Biochemist: An isoleucine on a strand sits amid the hydrophobic site on our target, a GTP-dependent dephospho-CoA kinase from the TACK group.

The target: MKIEYMLTPRLRTFLKEPFGILITGTPKETMAALKALIETQKPARLVSVGDVVSQNMHEYGLHPQLTVIDHISLRDQAIPKLAAVETTVYVDNPQGTITQEAVEAIKNALESNAHIHIEVNGEEDLLTLIAVLYAPENSLVVYGQPHLGVVVVKASLERKAQVKQFLNEMKASKS

The starting minibinder, 78 residues: QEEIEELLKKASSPEALFALFIIVLLDYDDYEVVEEMLIIILEKFPKESKGDKEEDKKLMERFQKMLDNFKKRKKIKQ

Folding the sequences together gives this model.
Amino acid sequence: MKIEYMLTPRLRTFLKEPFGILITGTPKETMAALKALIETQKPARLVSVGDVVSQNMHEYGLHPQLTVIDHISLRDQAIPKLAAVETTVYVDNPQGTITQEAVEAIKNALESNAHIHIEVNGEEDLLTLIAVLYAPENSLVVYGQPHLGVVVVKASLERKAQVKQFLNEMKASKS
Amino acid sequence: QEEIEELLKKASSPEALFALFIIVLLDYDDYEVVEEMLIIILEKFPKESKGDKEEDKKLMERFQKMLDNFKKRKKIKQ
Repeated sequence: MKIEYMLTPRLRTFLKEPFGILITGTPKETMAALKALIETQKPARLVSVGDVVSQNMHEYGLHPQLTVIDHISLRDQAIPKLAAVETTVYVDNPQGTITQEAVEAIKNALESNAHIHIEVNGEEDLLTLIAVLYAPENSLVVYGQPHLGVVVVKASLERKAQVKQFLNEMKASKS
Repeated sequence: QEEIEELLKKASSPEALFALFIIVLLDYDDYEVVEEMLIIILEKFPKESKGDKEEDKKLMERFQKMLDNFKKRKKIKQ
């Protein structure tokens, strides 16, 4: 296991705030808003990060091409009713880190046309940054904000540049 | 901006206005342009309401929280 990036105290504090547009509401309200957004924007890729938001999207008929989750919720709900899960990839990603294998798994998944689940042993929340970096321009990355709603990040050139700055800081802190 | 005005003309429900609000926040980086567009959308919202005051209040709180988060994110960039 090779750790490529380590979260710094400064970035931990900064990333407590939503990295994108916070859509508040109940799951019903947030999924209705997200559905309307997807129909209008027609994103090149749709990515979900986190167990709860991923489950809610599937229950409301929203099918991300890439879903990044830990082992807790989906193991109990891995029986597909026609679930579009074609491939499951397993990675280690310790808390506060981004591992090389997690980066490669996300990169490969975003190049695929299959519906892919990446199951993370550890913590998946920082992998939102990697999804934004490698997703095609005009893609949407969605993650949950507990008790408030969901956050939507558009994988724009500006967001990608911002993520590169964060990752450079995390790389330099290695030494 | 012309595309947003066309979508605004077609918006006939609170949900459609909410989606348009999100699109403006996602697509535009000019703070003054974004604020102007959001004001226009929020002015139309009462006209499309179904008269359910509790649902309208909840939706307006959601609009306000999203706007506050957008302003905070822009302030951090400065």

How do they meet?

Structural biologist: That isoleucine, target I23, lies against binder helices 2 and 4. Every structure and binding effect here is computed, with no binder made or tested.

Biochemist: Round one is K77→Y in helix 4, where the lysine has no lasting contact. What effect is expected?

Structural biologist: It should enhance binding, and becomes the current lead. The tyrosine rests against target F14, L15, F19 and F166 and hydrogen-bonds to the backbone of F14 and E17, probably anchoring the helix end.

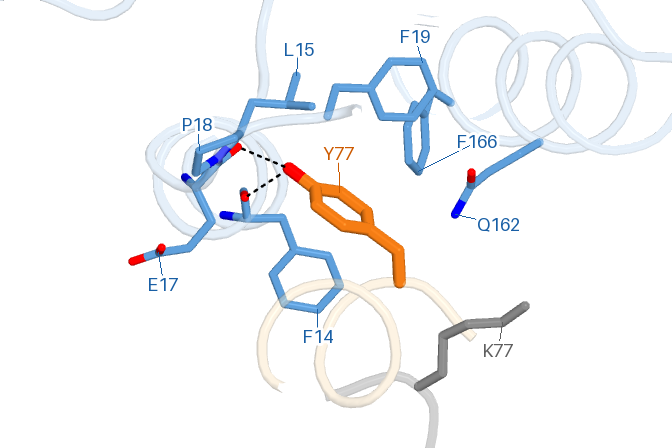
K77→Y near target F14, L15, F19 and F166, with the old side chain gray, the new orange and target residues blue. These views use one predicted model apiece and draw its polar contacts as dashes; the text follows the consensus of the predictions, so the two can differ.

Biochemist: M66→L changes a helix 4 residue touching target I23. True or false: binding suffers?

Structural biologist: False; predicted binding improves, so we keep it. Leucine touches the same isoleucine while contacts elsewhere shift, including a new one between binder L7 and target T40. A less flexible side chain may seat the helices better.

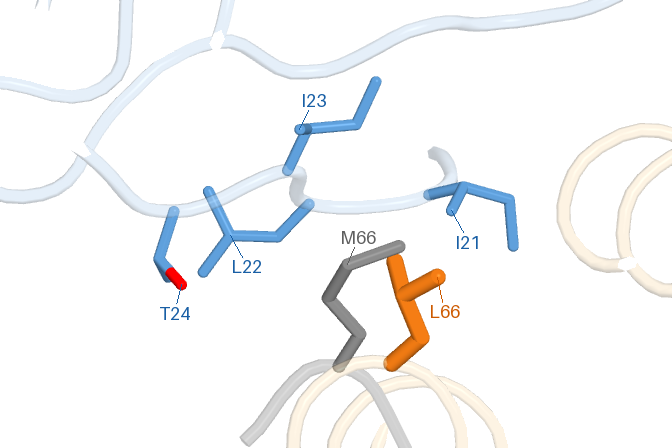
M66→L beside target I21, L22, I23 and T24.

Biochemist: Y77→S replaces the ring lying against target F14 and its neighbors. How does engagement change?

Structural biologist: It weakens in the model. Serine holds no steady contact, presumably being too short to reach that patch.

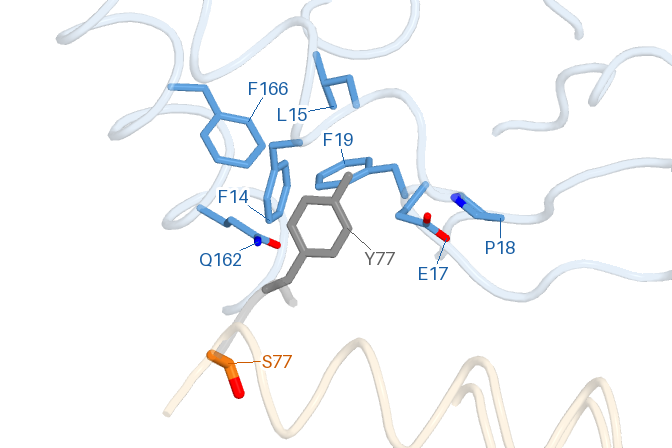
Y77→S with target F14, L15, F19 and F166.

Biochemist: K72→S, in helix 4, replaces the salt-bridge partner of target E17. Is it true that this binds less tightly?

Structural biologist: True, as predicted. The bridge goes, and binder Y77 loses its hydrogen bonds to the backbone of target F14 and E17. The charge pair may steady that whole end.

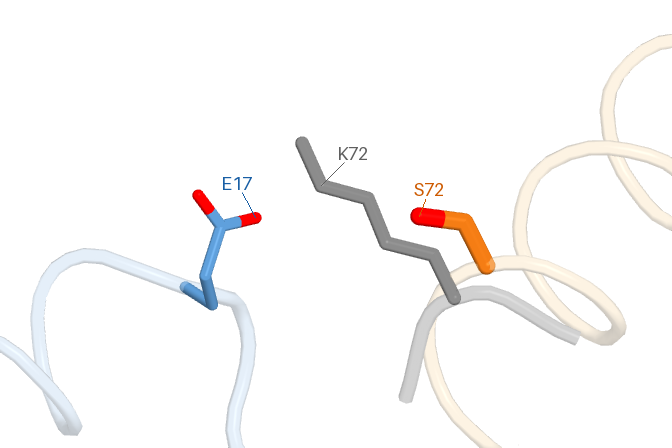
K72→S opposite target E17.

Biochemist: What is expected of L66→F, at the leucine against target I23?

Structural biologist: Greatly diminished binding, with no reliable placement on the target. A ring is probably too bulky where methionine and leucine fit.

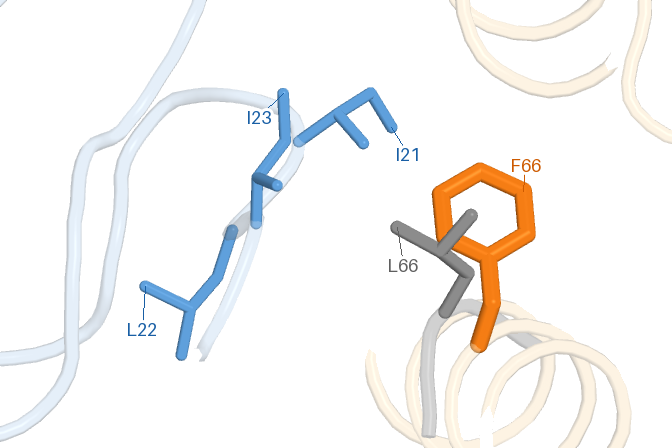
L66→F laid onto the earlier pose, beside target I21, L22 and I23.

Biochemist: K58→R changes a helix 4 lysine without a steady partner. Does it still bind as well as the current lead?

Structural biologist: Better, by prediction, and it carries forward. Arginine forms a salt bridge with target E29, perhaps through its longer reach.

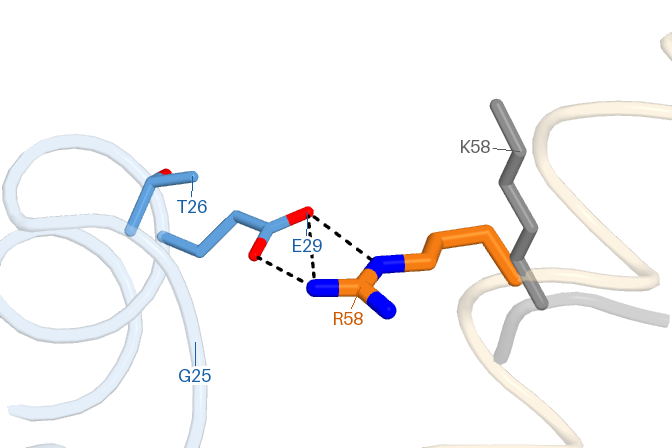
K58→R near target G25, T26 and E29.

Biochemist: Next is L26→I + R58→Q + L66→F + K72→E. In helix 2, L26 touches target I21, L37, V152 and K154; the others meet target E29, I23 and E17, respectively. What happens to engagement?

Structural biologist: Modelled engagement weakens sharply, leaving no trustworthy pose. L66→F alone does that, and both bridging charges are gone too, so we cannot judge L26→I separately.

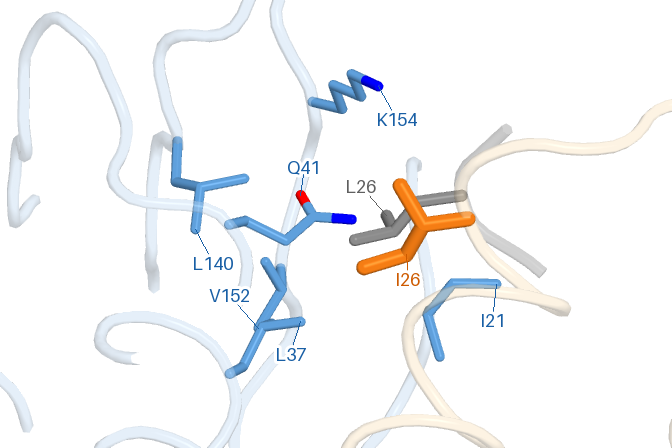
L26→I, one change of this round, among target I21, L37, V152 and K154.

Biochemist: Now E15→F + E36→S + R58→Y + K72→R. E15 in helix 2 grazes target A36, E36 in helix 3 has no steady contact, and R58 and K72 pair with target E29 and E17. Tighter or looser?

Structural biologist: Predicted tighter, and all four stay. F15 covers target A32 and A33, Y58 leans on and hydrogen-bonds to target E29, R72 keeps the bridge, and S36 stays clear. Binder D29 also gains a bridge to target R159. Added aromatic packing may help, but no single change can claim the gain.

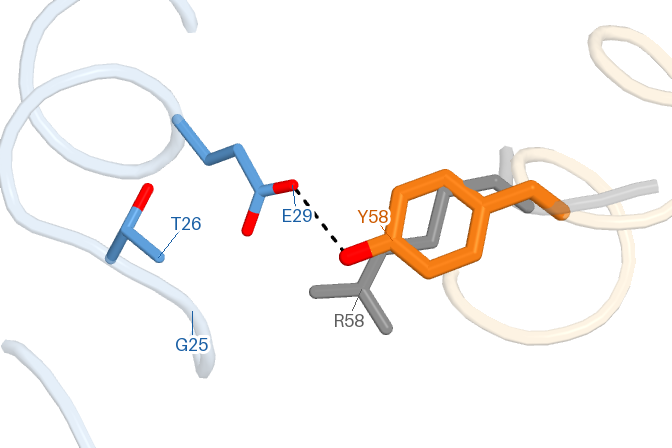
R58→Y, one change of this round, near target G25, T26 and E29.

Biochemist: D29→E lengthens a loop residue that pairs with target R159 and lies near the like-charged E158. The expected effect?

Structural biologist: Much diminished binding. The bridge survives and the binder even gains hydrogen bonds elsewhere, though its Y77 leaves target P18. Those contacts don't explain so large a drop.

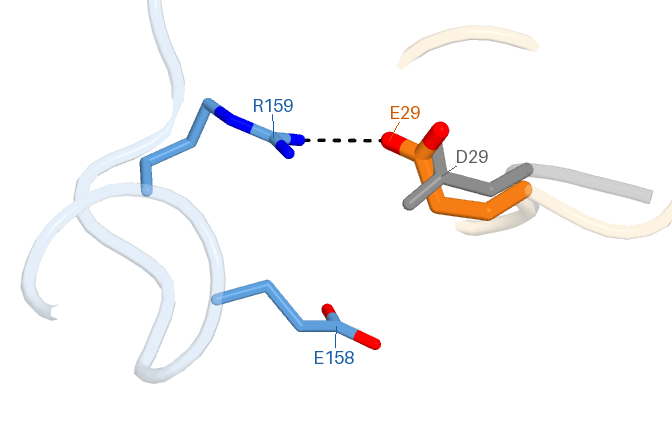
D29→E beside target E158 and R159.

Biochemist: K57→Q + R62→M are both in helix 4. K57 has no stable contact, and R62 hydrogen-bonds to the backbone of target E29. True or false: the pair falls short of the current lead?

Structural biologist: False; computed binding is better, and both are retained. M62 lies against target I23 and T24, and binder Y58 now bonds to the T24 backbone, although the bridge to target R159 is lost. Q57 makes no steady contact. Nonpolar packing at 62 is a plausible cause, but isn't isolated.

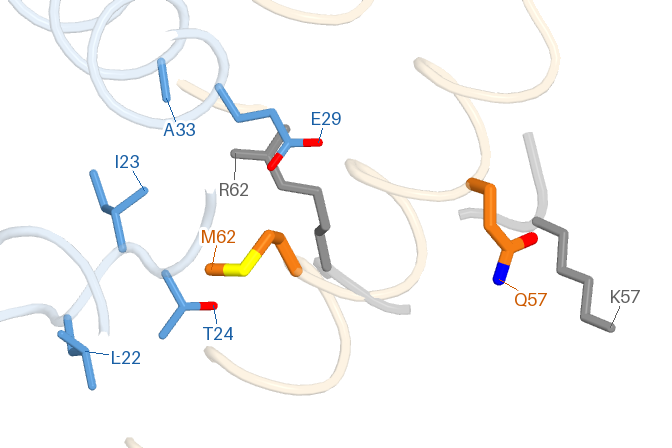
R62→M with K57→Q, shown with target I23, T24, E29 and A33.

Biochemist: A19→V enlarges a helix 2 residue nestled against target A36 and L37. How does engagement respond?

Structural biologist: It is predicted to weaken. Valine keeps only A36, while binder F18 leaves target A33 and binder M62 leaves target I23. The branched side chain may wedge the surfaces apart.

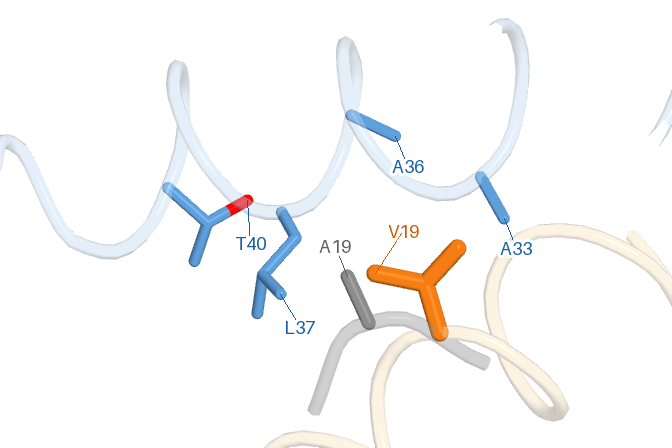
A19→V facing target A33, A36, L37 and T40.

Biochemist: Y58→R replaces the ring that touches target E29 and bonds to the T24 backbone. True or false: it binds less tightly?

Structural biologist: True, and by a wide predicted margin. Arginine restores the bridge to E29, but the backbone bond goes and binder M62 comes off target I23 and T24. Though arginine beats lysine earlier, tyrosine seems to support the packing of this design better.

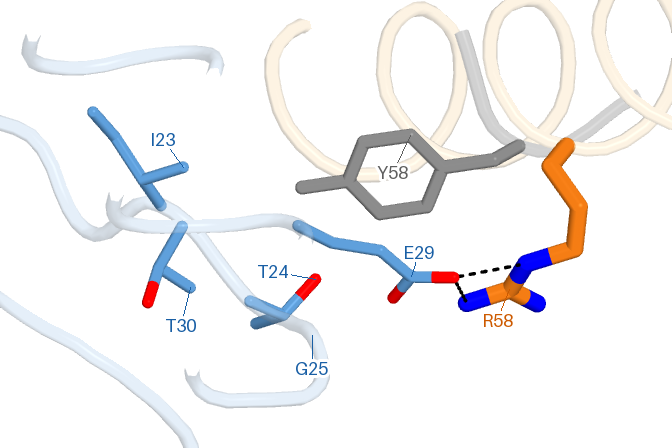
Y58→R near target I23, T24 and E29.

Biochemist: What do you expect from Q78→N, at the binder's free tail?

Structural biologist: Essentially no effect on binding. Neither amide holds on to the target, and Q78 stays.

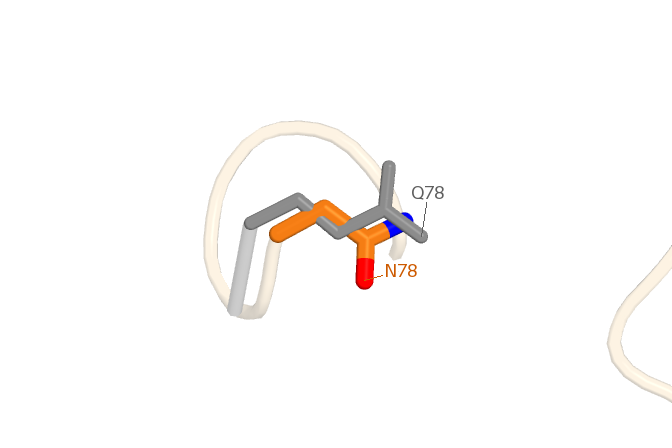
Q78→N, with no target residue close enough to draw.

Biochemist: L7→Q changes the helix 1 residue against target T40. Does it bind as well as the current lead?

Structural biologist: About as well, in the prediction, so L7 remains. Glutamine only brushes T40, suggesting a peripheral contact. The bridge from binder R72 to target E17 also drops out, without evident cost.

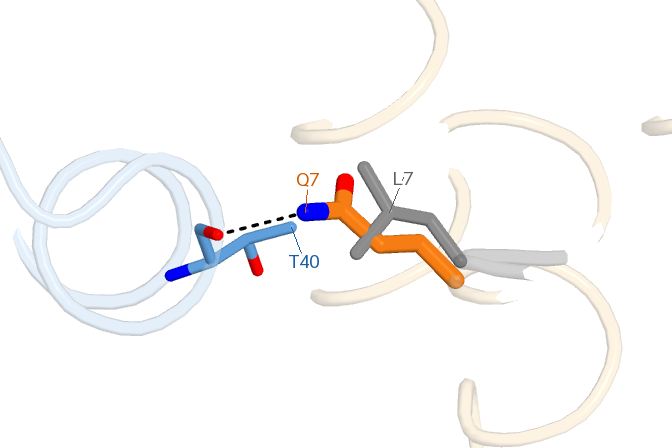
L7→Q beside target T40.

Biochemist: In F18→L + K65→D, the helix 2 ring touches target A33 and the helix 4 lysine hydrogen-bonds to target T24. What becomes of engagement?

Structural biologist: Modelled engagement is roughly unchanged, and neither is adopted. Both new residues merely skim those partners. Binder I22 gains contact with target I21, which might compensate.

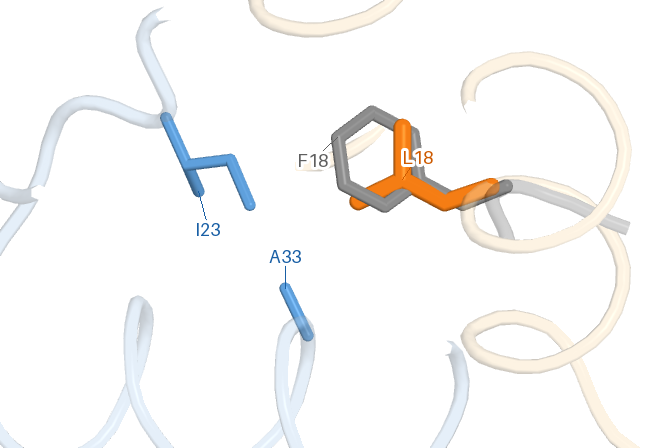
F18→L, one change of this round, near target I23 and A33.

Biochemist: M60→L alters a helix 4 residue with no steady target contact. Is binding any less tight?

Structural biologist: No, predicted binding is roughly equal, probably because leucine also stays off the interface. M60 is kept.

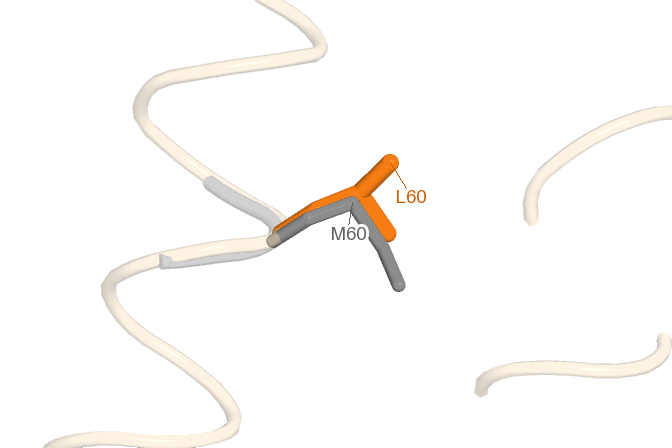
M60→L, with no target residue near enough to show.

Biochemist: Which design comes out best?

Structural biologist: The round ten design, carrying E15→F + E36→S + K57→Q + K58→Y + R62→M + M66→L + K72→R + K77→Y. It has a confidently modelled interface and is predicted to bind far better than the start.

Its sequence: QEEIEELLKKASSPFALFALFIIVLLDYDDYEVVESMLIIILEKFPKESKGDKEEDQYLMEMFQKLLDNFKRRKKIYQ

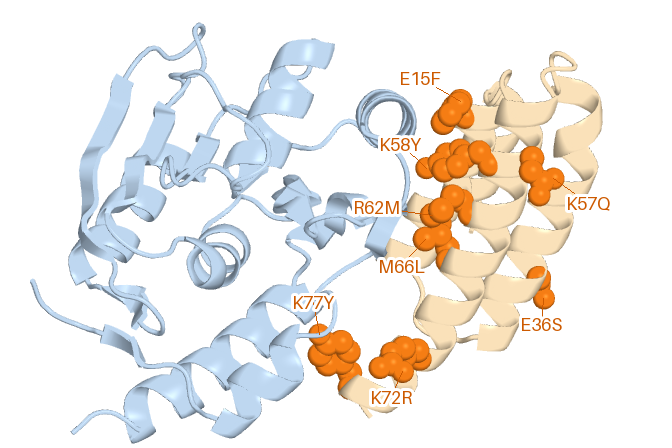
The final complex, target pale blue and binder pale orange, with side chains that differ from the start as orange spheres.

Biochemist: So what does this target want?

Structural biologist: The predictions favor a snug nonpolar face on helix 2: binder I22, I23, L25 and L26 over target I21, I23, L37 and T40, with a small alanine at 19. The best design adds F15 over the target's alanines and D27 paired with target K154.

On helix 4 they favor tyrosine at 58 beside target T24 and E29, with methionine at 62 against target I23, leucine at 66, a positive charge at 72 facing target E17, and tyrosine at 77 against target F14. Binder positions 7, 18, 60, 65 and 78 tolerate the changes tried. The predictions argue against extra bulk at 19, a ring at 66, glutamate at 29, serine at 72 or 77, and trading the tyrosine at 58 back for a salt bridge.